Scientist: The target is a DUF493 family protein from Bacteroidota: MTEDELKKFKEKLVETTTFPSVYMFKFIVPSEHRNIALVENLFEEEADIHTKESESGKYISITATQVAMNAEEILHIYKKASEVKGIIFL

The starting binder is a nanobody, numbered sequentially along its chain: QLQLVESGGGLVQAGGSMRLSCAASRNVFNYEMGWHRQAPGKQRELVAKILADNTDYADSVKGRFTISRDNTKNTVYLQMNSLKVEDTAVYYCAALYGILGETYWGQGTQVTVSS

Structure prediction before any mutation:
Amino acid sequence: MTEDELKKFKEKLVETTTFPSVYMFKFIVPSEHRNIALVENLFEEEADIHTKESESGKYISITATQVAMNAEEILHIYKKASEVKGIIFL
Amino acid sequence: QLQLVESGGGLVQAGGSMRLSCAASRNVFNYEMGWHRQAPGKQRELVAKILADNTDYADSVKGRFTISRDNTKNTVYLQMNSLKVEDTAVYYCAALYGILGETYWGQGTQVTVSS
Repeated sequence: MTEDELKKFKEKLVETTTFPSVYMFKFIVPSEHRNIALVENLFEEEADIHTKESESGKYISITATQVAMNAEEILHIYKKASEVKGIIFL
Repeated sequence: QLQLVESGGGLVQAGGSMRLSCAASRNVFNYEMGWHRQAPGKQRELVAKILADNTDYADSVKGRFTISRDNTKNTVYLQMNSLKVEDTAVYYCAALYGILGETYWGQGTQVTVSS
């Protein structure tokens, strides 16, 4: 995500969310164990994480749920996740 | 600002084939890309969409149309085979950025199928 996209997303989060909040992150990554580990390491140990491979096996869907105390915690995760090559945000 | 430019439209005989291209002004890897069409006097309808390796098609085009993408060229394609007169429409490329709920549209390309 670009800095402009992160700014828009922050505005949307602040407008639509009361913190603290349980937040669900949804990512799609190319199907490699390295990418799963990179994304999983973004979350706290208590996060509820589920993965599912696509029918073709080319991609893995990662759903992670954890409590966010403010919008900046959520943005930080998206910012770090943007470093994963081929990641798609849902 | 994301810009989408369609090309490849024109006149084709029924039963023929045509490939549409949609060139994006920047990387659209993170977008759900799609083709919509609007025939005269009708509402715009979804034809095909692609996100990662997941594709979906309108029933009226299944088995005849194929959506694909080349991320190295920031381009999305619609291969249209076994064309019918009822496929005549303006075809629009669309990009949906789901996390922000933003949709971008091209200006459209005319496809005319003659019998």

Colleague: All structures and binding effects here are computed predictions, not measurements.

Scientist: The first variant carries N30M and D53N. Binder Asn30, in CDR1, grazes target Ile87 and Ile88, while Asp53, in CDR2, hydrogen-bonds to target Ser56 and rests against Lys58 and Tyr59. Will the target be bound less tightly?

Colleague: Yes, less tightly, by prediction, so the starting design remains the parent. No reliable pose emerges. Losing the negative charge near target Lys58 may hurt, but either mutation could be responsible.

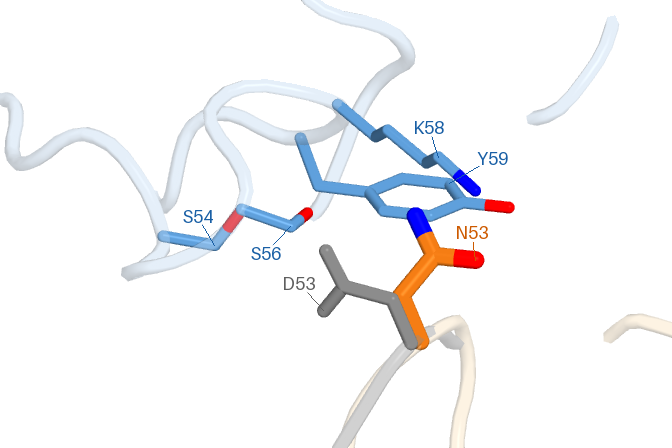
D53N laid onto the parent's pose, with the old side chain gray, the new one orange, and target Ser54, Ser56, Lys58 and Tyr59 blue. Only one of the repeated predictions is pictured each time, with dashes for its possible hydrogen bonds; some don't hold up in repeat predictions, and the text doesn't count them.

Scientist: F29W enlarges binder Phe29, which lies against target Gly86 and Ile88, and D53M replaces the aspartate bonded to target Ser56. Would this variant be a stronger or a weaker candidate?

Colleague: Weaker, the prediction suggests, and its placement is uncertain. Methionine is a poor substitute for a hydrogen-bonding carboxylate, though the bulkier tryptophan could also contribute.

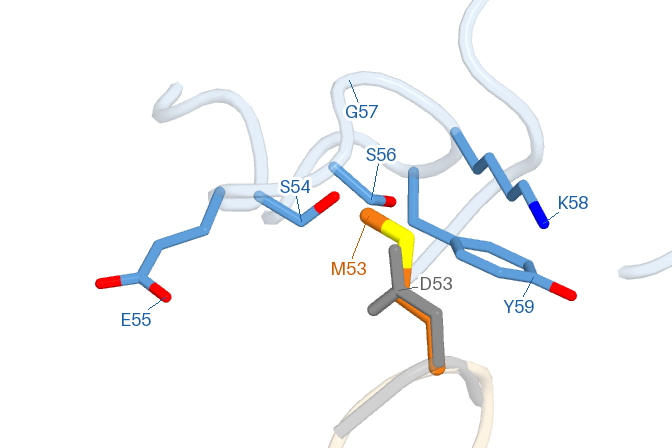
D53M laid onto the parent's pose, near target Ser54, Glu55, Ser56, Gly57, Lys58 and Tyr59.

Scientist: Binder Asn54, in CDR2, has no consistent contact with the target. After N54S, does binding go down?

Colleague: No, predicted binding goes up, and this variant becomes the parent. Ser54 makes no lasting contact either, and binder Asp53 stops packing against target Lys58. The contacts don't explain the gain.

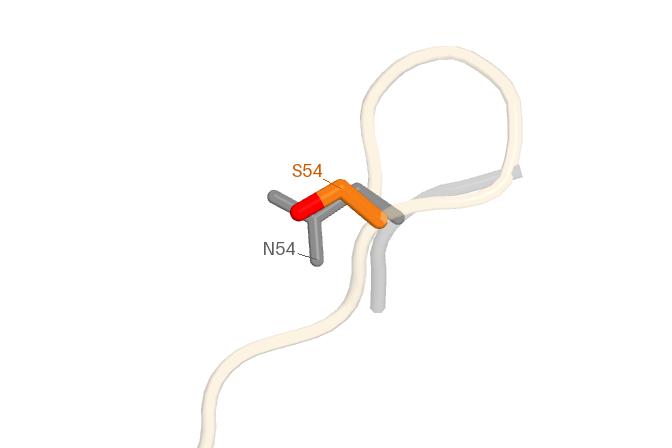
N54S, with no target residue close enough to be drawn.

Scientist: Binder Ala52, also in CDR2, sits against target Tyr59. Is A52M tolerated without loss of affinity?

Colleague: No, much of the predicted affinity is lost, so Ala52 stays. There is no dependable pose, but this lone mutation suggests that the space beside target Tyr59 suits a methyl group far better than a long side chain.

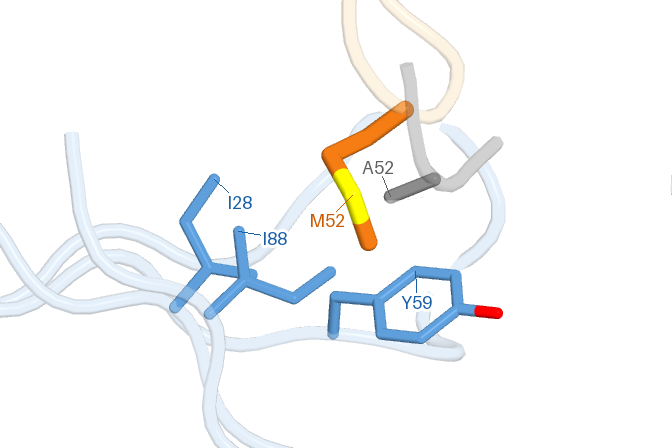
A52M beside target Ile28, Tyr59 and Ile88.

Scientist: F29Y adds a hydroxyl to the binder ring over target Gly86 and Ile88. L100M replaces a CDR3 leucine touching target Glu5, Lys8 and Phe9. Does the pair improve complementarity?

Colleague: No, modelled binding worsens, and neither is kept. Tyr29 retains the packing and hydrogen-bonds to the backbone of target Gly86. Met100 leaves target Glu5 but gains a backbone hydrogen bond to Lys12. Binder Ile99 reaches target Met1, while binder Tyr97 loses a hydrogen bond to Glu5. The losses around that glutamate may outweigh the additions.

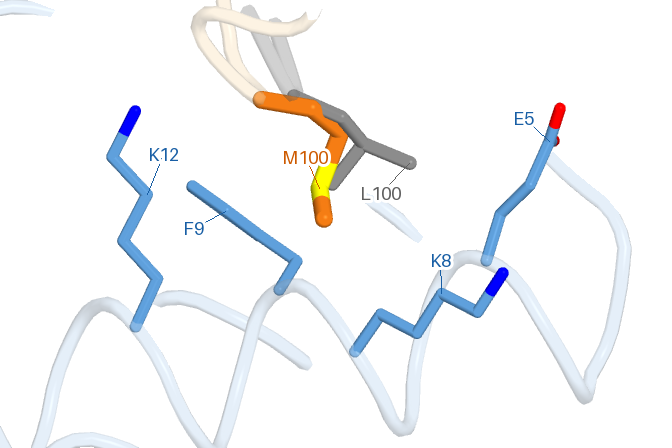
L100M among target Glu5, Lys8, Phe9 and Lys12.

Scientist: Binder Leu51, in CDR2, leans on target Ile88. Is L51F likely to make the binder stickier?

Colleague: No, it is predicted to be far less sticky, so Leu51 stays. No convincing pose is found. Both residues are hydrophobic, so the likely problem is shape: a broad, rigid ring may not fit where leucine does.

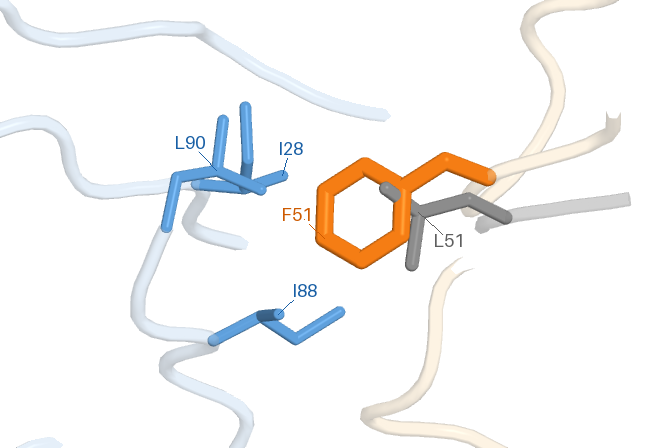
L51F near target Ile28, Ile88 and Leu90.

Scientist: F29P removes the binder's aromatic ring from target Gly86 and Ile88. Will the target be bound less tightly?

Colleague: No, about equally tightly in the prediction, and the parent is retained. Pro29 only brushes target Ile88. Binder Asn30 gains a hydrogen bond to the backbone of target Phe89, while binder Tyr97 loses its bond to Glu5. The ring appears dispensable, or at least its loss can be offset.

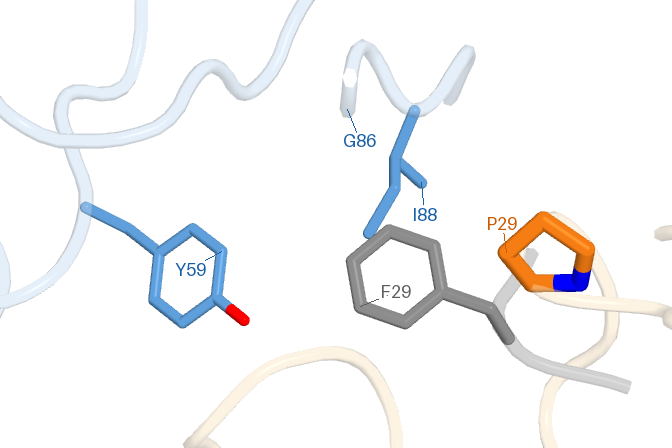
F29P near target Tyr59, Gly86 and Ile88.

Scientist: A52V enlarges the binder alanine against target Tyr59, and Y97K replaces the CDR3 tyrosine that packs against and hydrogen-bonds to target Glu5. Is this a stronger or a weaker candidate?

Colleague: Much weaker, as computed, so both are dropped. Lysine could in principle pair with glutamate, but there is no trustworthy pose to show that. Valine may crowd its site, although the two effects can't be separated here.

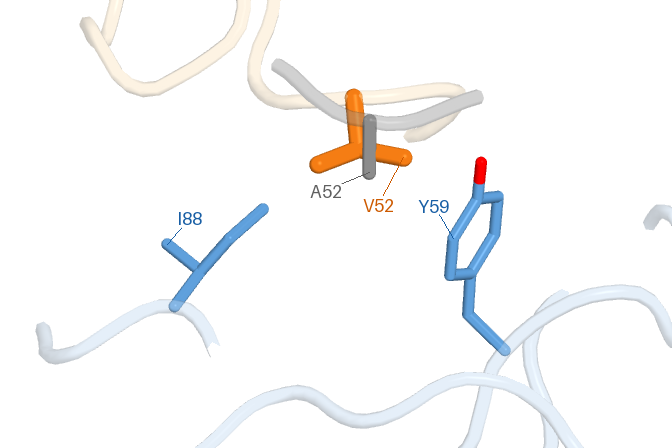
A52V beside target Tyr59 and Ile88.

Scientist: Take N30M, G98P and G101D together. Binder Asn30 skims target Ile87 and Ile88. In CDR3, Gly98 has no stable contact and Gly101 just reaches target Lys12. Does binding go down?

Colleague: No, it is predicted to go up, and all three enter the parent. Met30 packs against target Phe89 and Pro98 against target Leu90, while Asp101 still only grazes Lys12. New hydrophobic contact with the target's C-terminal end plausibly helps, and proline may stiffen CDR3, but no single mutation can be credited.

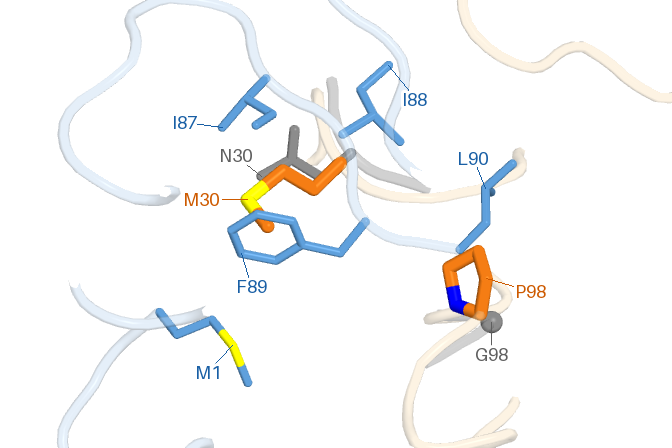
N30M and G98P with target Met1, Ile87, Ile88, Phe89 and Leu90.

Scientist: F29I and Y97L replace two binder aromatics, one lying on target Gly86 and Ile88, the other packed against and hydrogen-bonded to target Glu5. Are they tolerated without loss of affinity?

Colleague: Yes, and predicted affinity even improves, making this the parent. Ile29 keeps the contact with target Gly86, and Leu97 the packing against target Glu5. That glutamate gains a hydrogen bond from binder Tyr31 and regains the starting design's salt bridge with binder Arg26. Binder Met30 also reaches target Met1. Perhaps the smaller side chains let their neighbours settle closer.

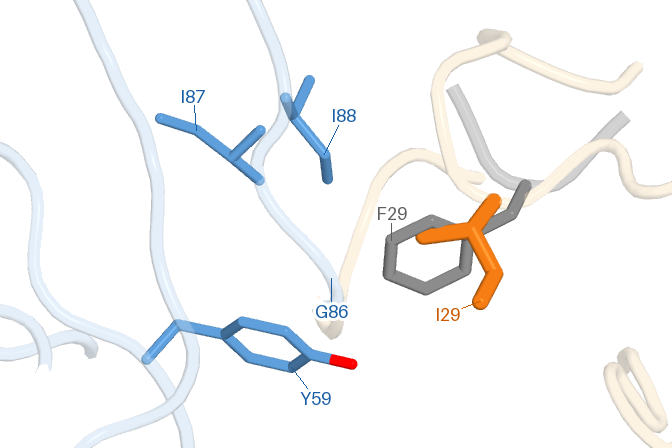
F29I near target Tyr59, Gly86, Ile87 and Ile88.

Scientist: Binder Tyr31 now hydrogen-bonds to target Glu5, and binder Leu97 rests against it. Do Y31F and L97H improve complementarity?

Colleague: No, computed binding worsens sharply, and the parent stands. His97 still packs against target Glu5, but Phe31 hardly reaches it, and binder Tyr104 loses its hydrogen bond there. Binder Leu51 leaves target Ile88, and a backbone bond to target Lys12 shifts from binder Ile99 to Leu100. Depriving Glu5 of two hydrogen-bond partners is a likely cost.

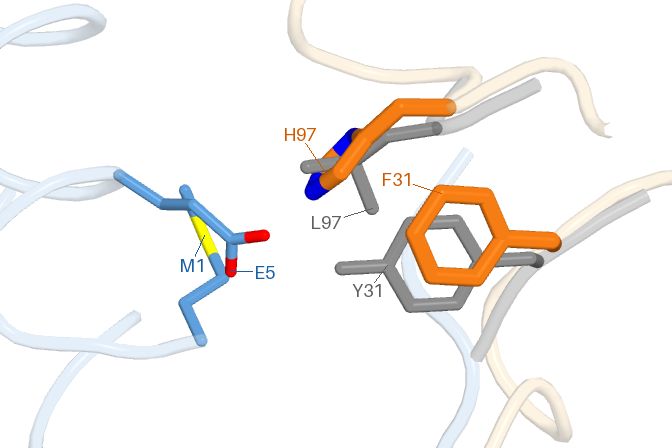
L97H and Y31F beside target Met1 and Glu5.

Scientist: R26L replaces the CDR1 arginine salt-bridged to target Glu5, and L51N the binder leucine on target Ile88. Is the binder likely to be stickier?

Colleague: No, it is expected to be much less sticky, and neither is kept. The pose is unresolved. Chemically, one mutation removes a charge pair and the other puts a polar amide against a hydrophobic residue, so both could hurt.

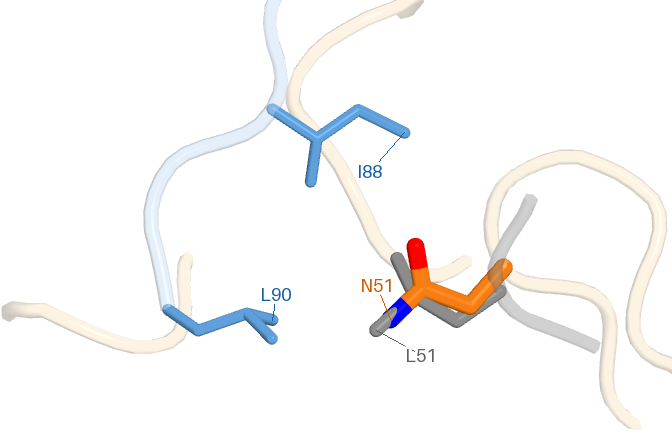
L51N near target Ile88 and Leu90.

Scientist: Binder Ala52 meets target Tyr59, and binder Leu100 lies along the target helix at Glu5, Lys8 and Phe9. Will the target be bound less tightly after A52R and L100T?

Colleague: Yes, far less tightly, by prediction, so the parent is unchanged. Arg52 touches target Ile28 and Ile88 as well as Tyr59, and binder Asp101 gains a salt bridge to target Lys12, but Thr100 keeps only target Phe9. A bulky charged group among hydrophobic residues and reduced coverage of the helix are both plausible penalties.

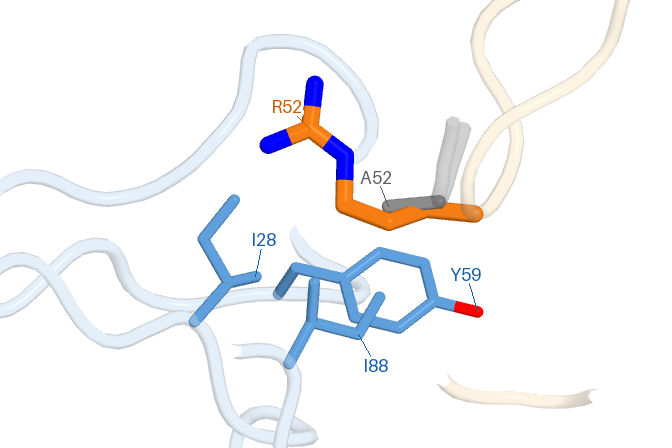
A52R among target Ile28, Tyr59 and Ile88.

Scientist: What about A52V alone, adding just two methyl groups to the binder residue against target Tyr59? Stronger or weaker?

Colleague: Much weaker, the prediction indicates, so alanine stays. Val52 contacts target Ile28, Tyr59 and Ile88, and binder Met30 also reaches Ile88. However, binder Ile29 comes off target Gly86 and binder Leu51 off Ile88. Even a little extra bulk seems to displace neighbouring contacts, which fits the results with methionine and arginine.

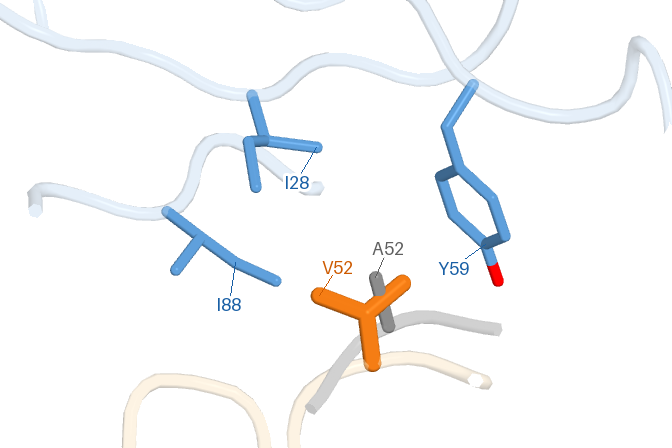
A52V among target Ile28, Tyr59 and Ile88.

Scientist: I29F and M30N restore two starting residues. Binder Ile29 touches target Gly86, and binder Met30 touches target Met1 and Phe89. Does binding go down?

Colleague: Yes, predicted binding goes down, and neither reversion is kept. Phe29 covers target Gly86 and Ile88 again, but Asn30 only skims target Met1, Ile87 and Ile88, and binder Tyr104 loses its bond to target Glu5. The ring probably cannot make up for those losses.

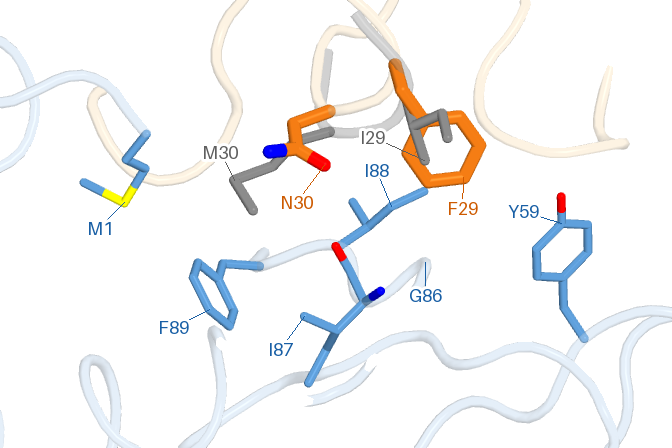
I29F and M30N with target Met1, Tyr59, Gly86, Ile87, Ile88 and Phe89.

Scientist: Consider I29Y, L51W and E102D. Binder Ile29 and Leu51 rest on target Gly86 and Ile88 respectively, and Glu102, in CDR3, forms a salt bridge with target Lys8. Are these tolerated without loss of affinity?

Colleague: No, modelled affinity falls steeply, and the parent stays. Tyr29 contacts target Gly86 and Ile87, Trp51 contacts target Ile88 and Leu90, and Asp102 preserves the salt bridge. Binder Pro98 loses its contact with Leu90, so tryptophan may be intruding on its space. That would agree with L51F, though the other mutations may contribute.

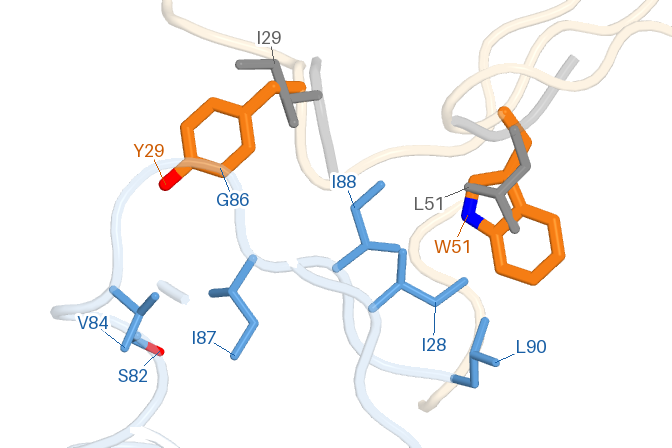
I29Y and L51W with target Ile28, Ser82, Val84, Gly86, Ile87, Ile88 and Leu90.

Scientist: Binder Thr55, in CDR2, makes no persistent contact with the target. Does T55I improve complementarity?

Colleague: No, predicted binding is essentially unchanged, and Thr55 is retained. Ile55 has no regular contact either, although binder Asp53 adds packing against target Ser56. This side chain probably lies too far away to matter much.

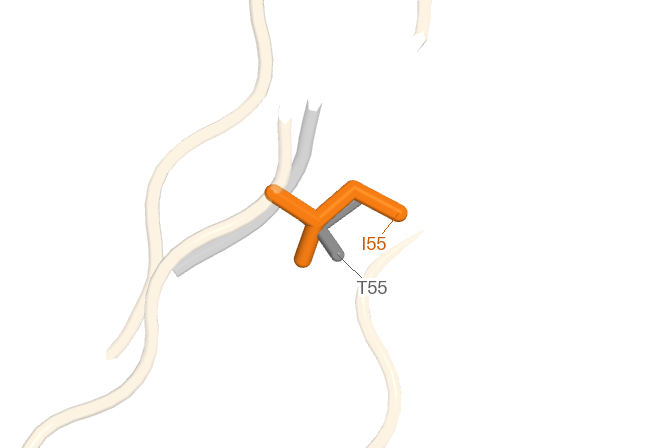
T55I, with no target residue near enough to be drawn.

Scientist: M30N and D101G also restore starting residues. Binder Met30 lies against target Met1 and Phe89, while binder Asp101 only brushes target Lys12. Is the pair likely to make the binder stickier?

Colleague: No, far less sticky, as computed, so both are discarded. Asn30 makes only glancing contacts with target Met1, Ile87, Ile88 and Phe89, Gly101 has no stable contact, and binder Tyr104 loses its bond to target Glu5. Lost methionine packing is again a suspect. The aspartate may also offer longer-range attraction to Lys12, but its effect isn't isolated.

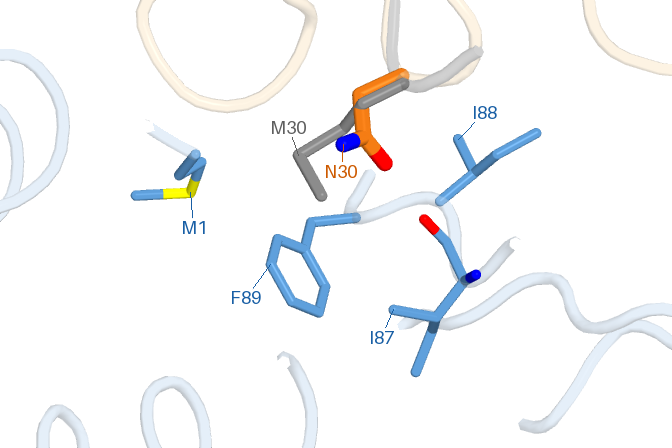
M30N near target Met1, Ile87, Ile88 and Phe89.

Scientist: Take I29L, D53N and I99T. Binder Ile29 touches target Gly86. Binder Asp53 hydrogen-bonds to target Ser54 and Ser56 and rests on Tyr59. Binder Ile99 packs against target Met1, Phe9, Tyr78 and Phe89, with a backbone hydrogen bond to Lys12. Will the target be bound less tightly?

Colleague: Yes, much less tightly in the prediction, so the parent holds. Leu29 keeps target Gly86, but Asn53 loses the bond to target Ser54 and Thr99 loses target Met1, with their other contacts intact. A smaller, polar residue in an aromatic pocket and weaker hydrogen bonding to the serines could both be costly.

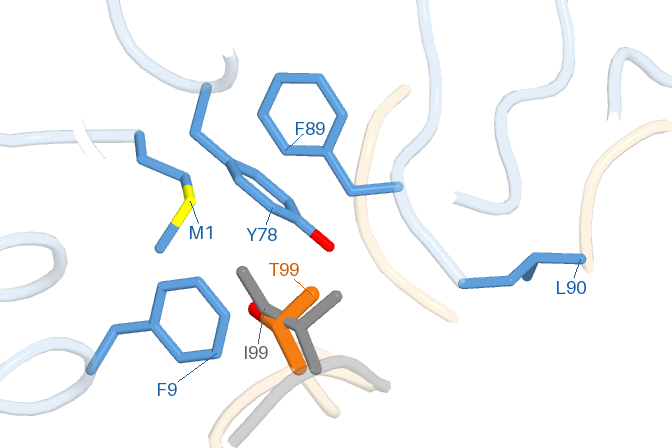
I99T among target Met1, Phe9, Tyr78, Phe89 and Leu90.

Scientist: Which design is best overall?

Colleague: The parent carrying F29I, N30M, N54S, Y97L, G98P and G101D. It is predicted to bind far better than the starting design, with a confidently modelled interface: QLQLVESGGGLVQAGGSMRLSCAASRNVIMYEMGWHRQAPGKQRELVAKILADSTDYADSVKGRFTISRDNTKNTVYLQMNSLKVEDTAVYYCAALLPILDETYWGQGTQVTVSS

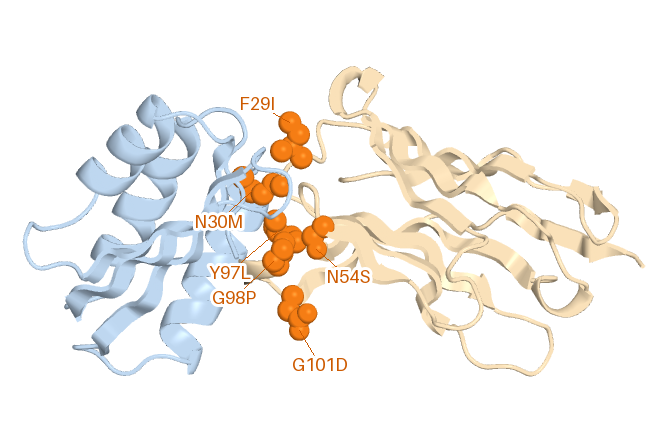
The whole final complex, with the target pale blue, the binder pale orange and side chains that differ from the start as orange spheres.

Scientist: What does this target want from a binder?

Colleague: The predictions favor hydrophobic side chains of moderate size on its nonpolar surface. Binder Ile99 sits among target Met1, Phe9, Tyr78 and Phe89, with binder Leu100 along the nearby helix. Binder Leu51, Met30 and Pro98 cover target Ile88, Phe89 and Leu90 respectively. Binder position 29 needs no aromatic ring.

They also favor matched polar partners: binder Arg26, Tyr31 and Tyr104 around target Glu5, with binder Leu97 packed alongside, binder Glu102 opposite target Lys8, and binder Asp53 at target Ser54 and Ser56. Serine is preferred to asparagine at binder position 54, for reasons the contacts don't reveal.

The clearest things to avoid, by prediction, are enlarging binder Ala52 and putting an aromatic ring at position 51, since single mutations support both. Variants that strip partners from target Glu5, replace binder Asp53, or put polar residues at binder positions 30, 51, 99 or 100 are also disfavored, though that evidence comes from combined mutations.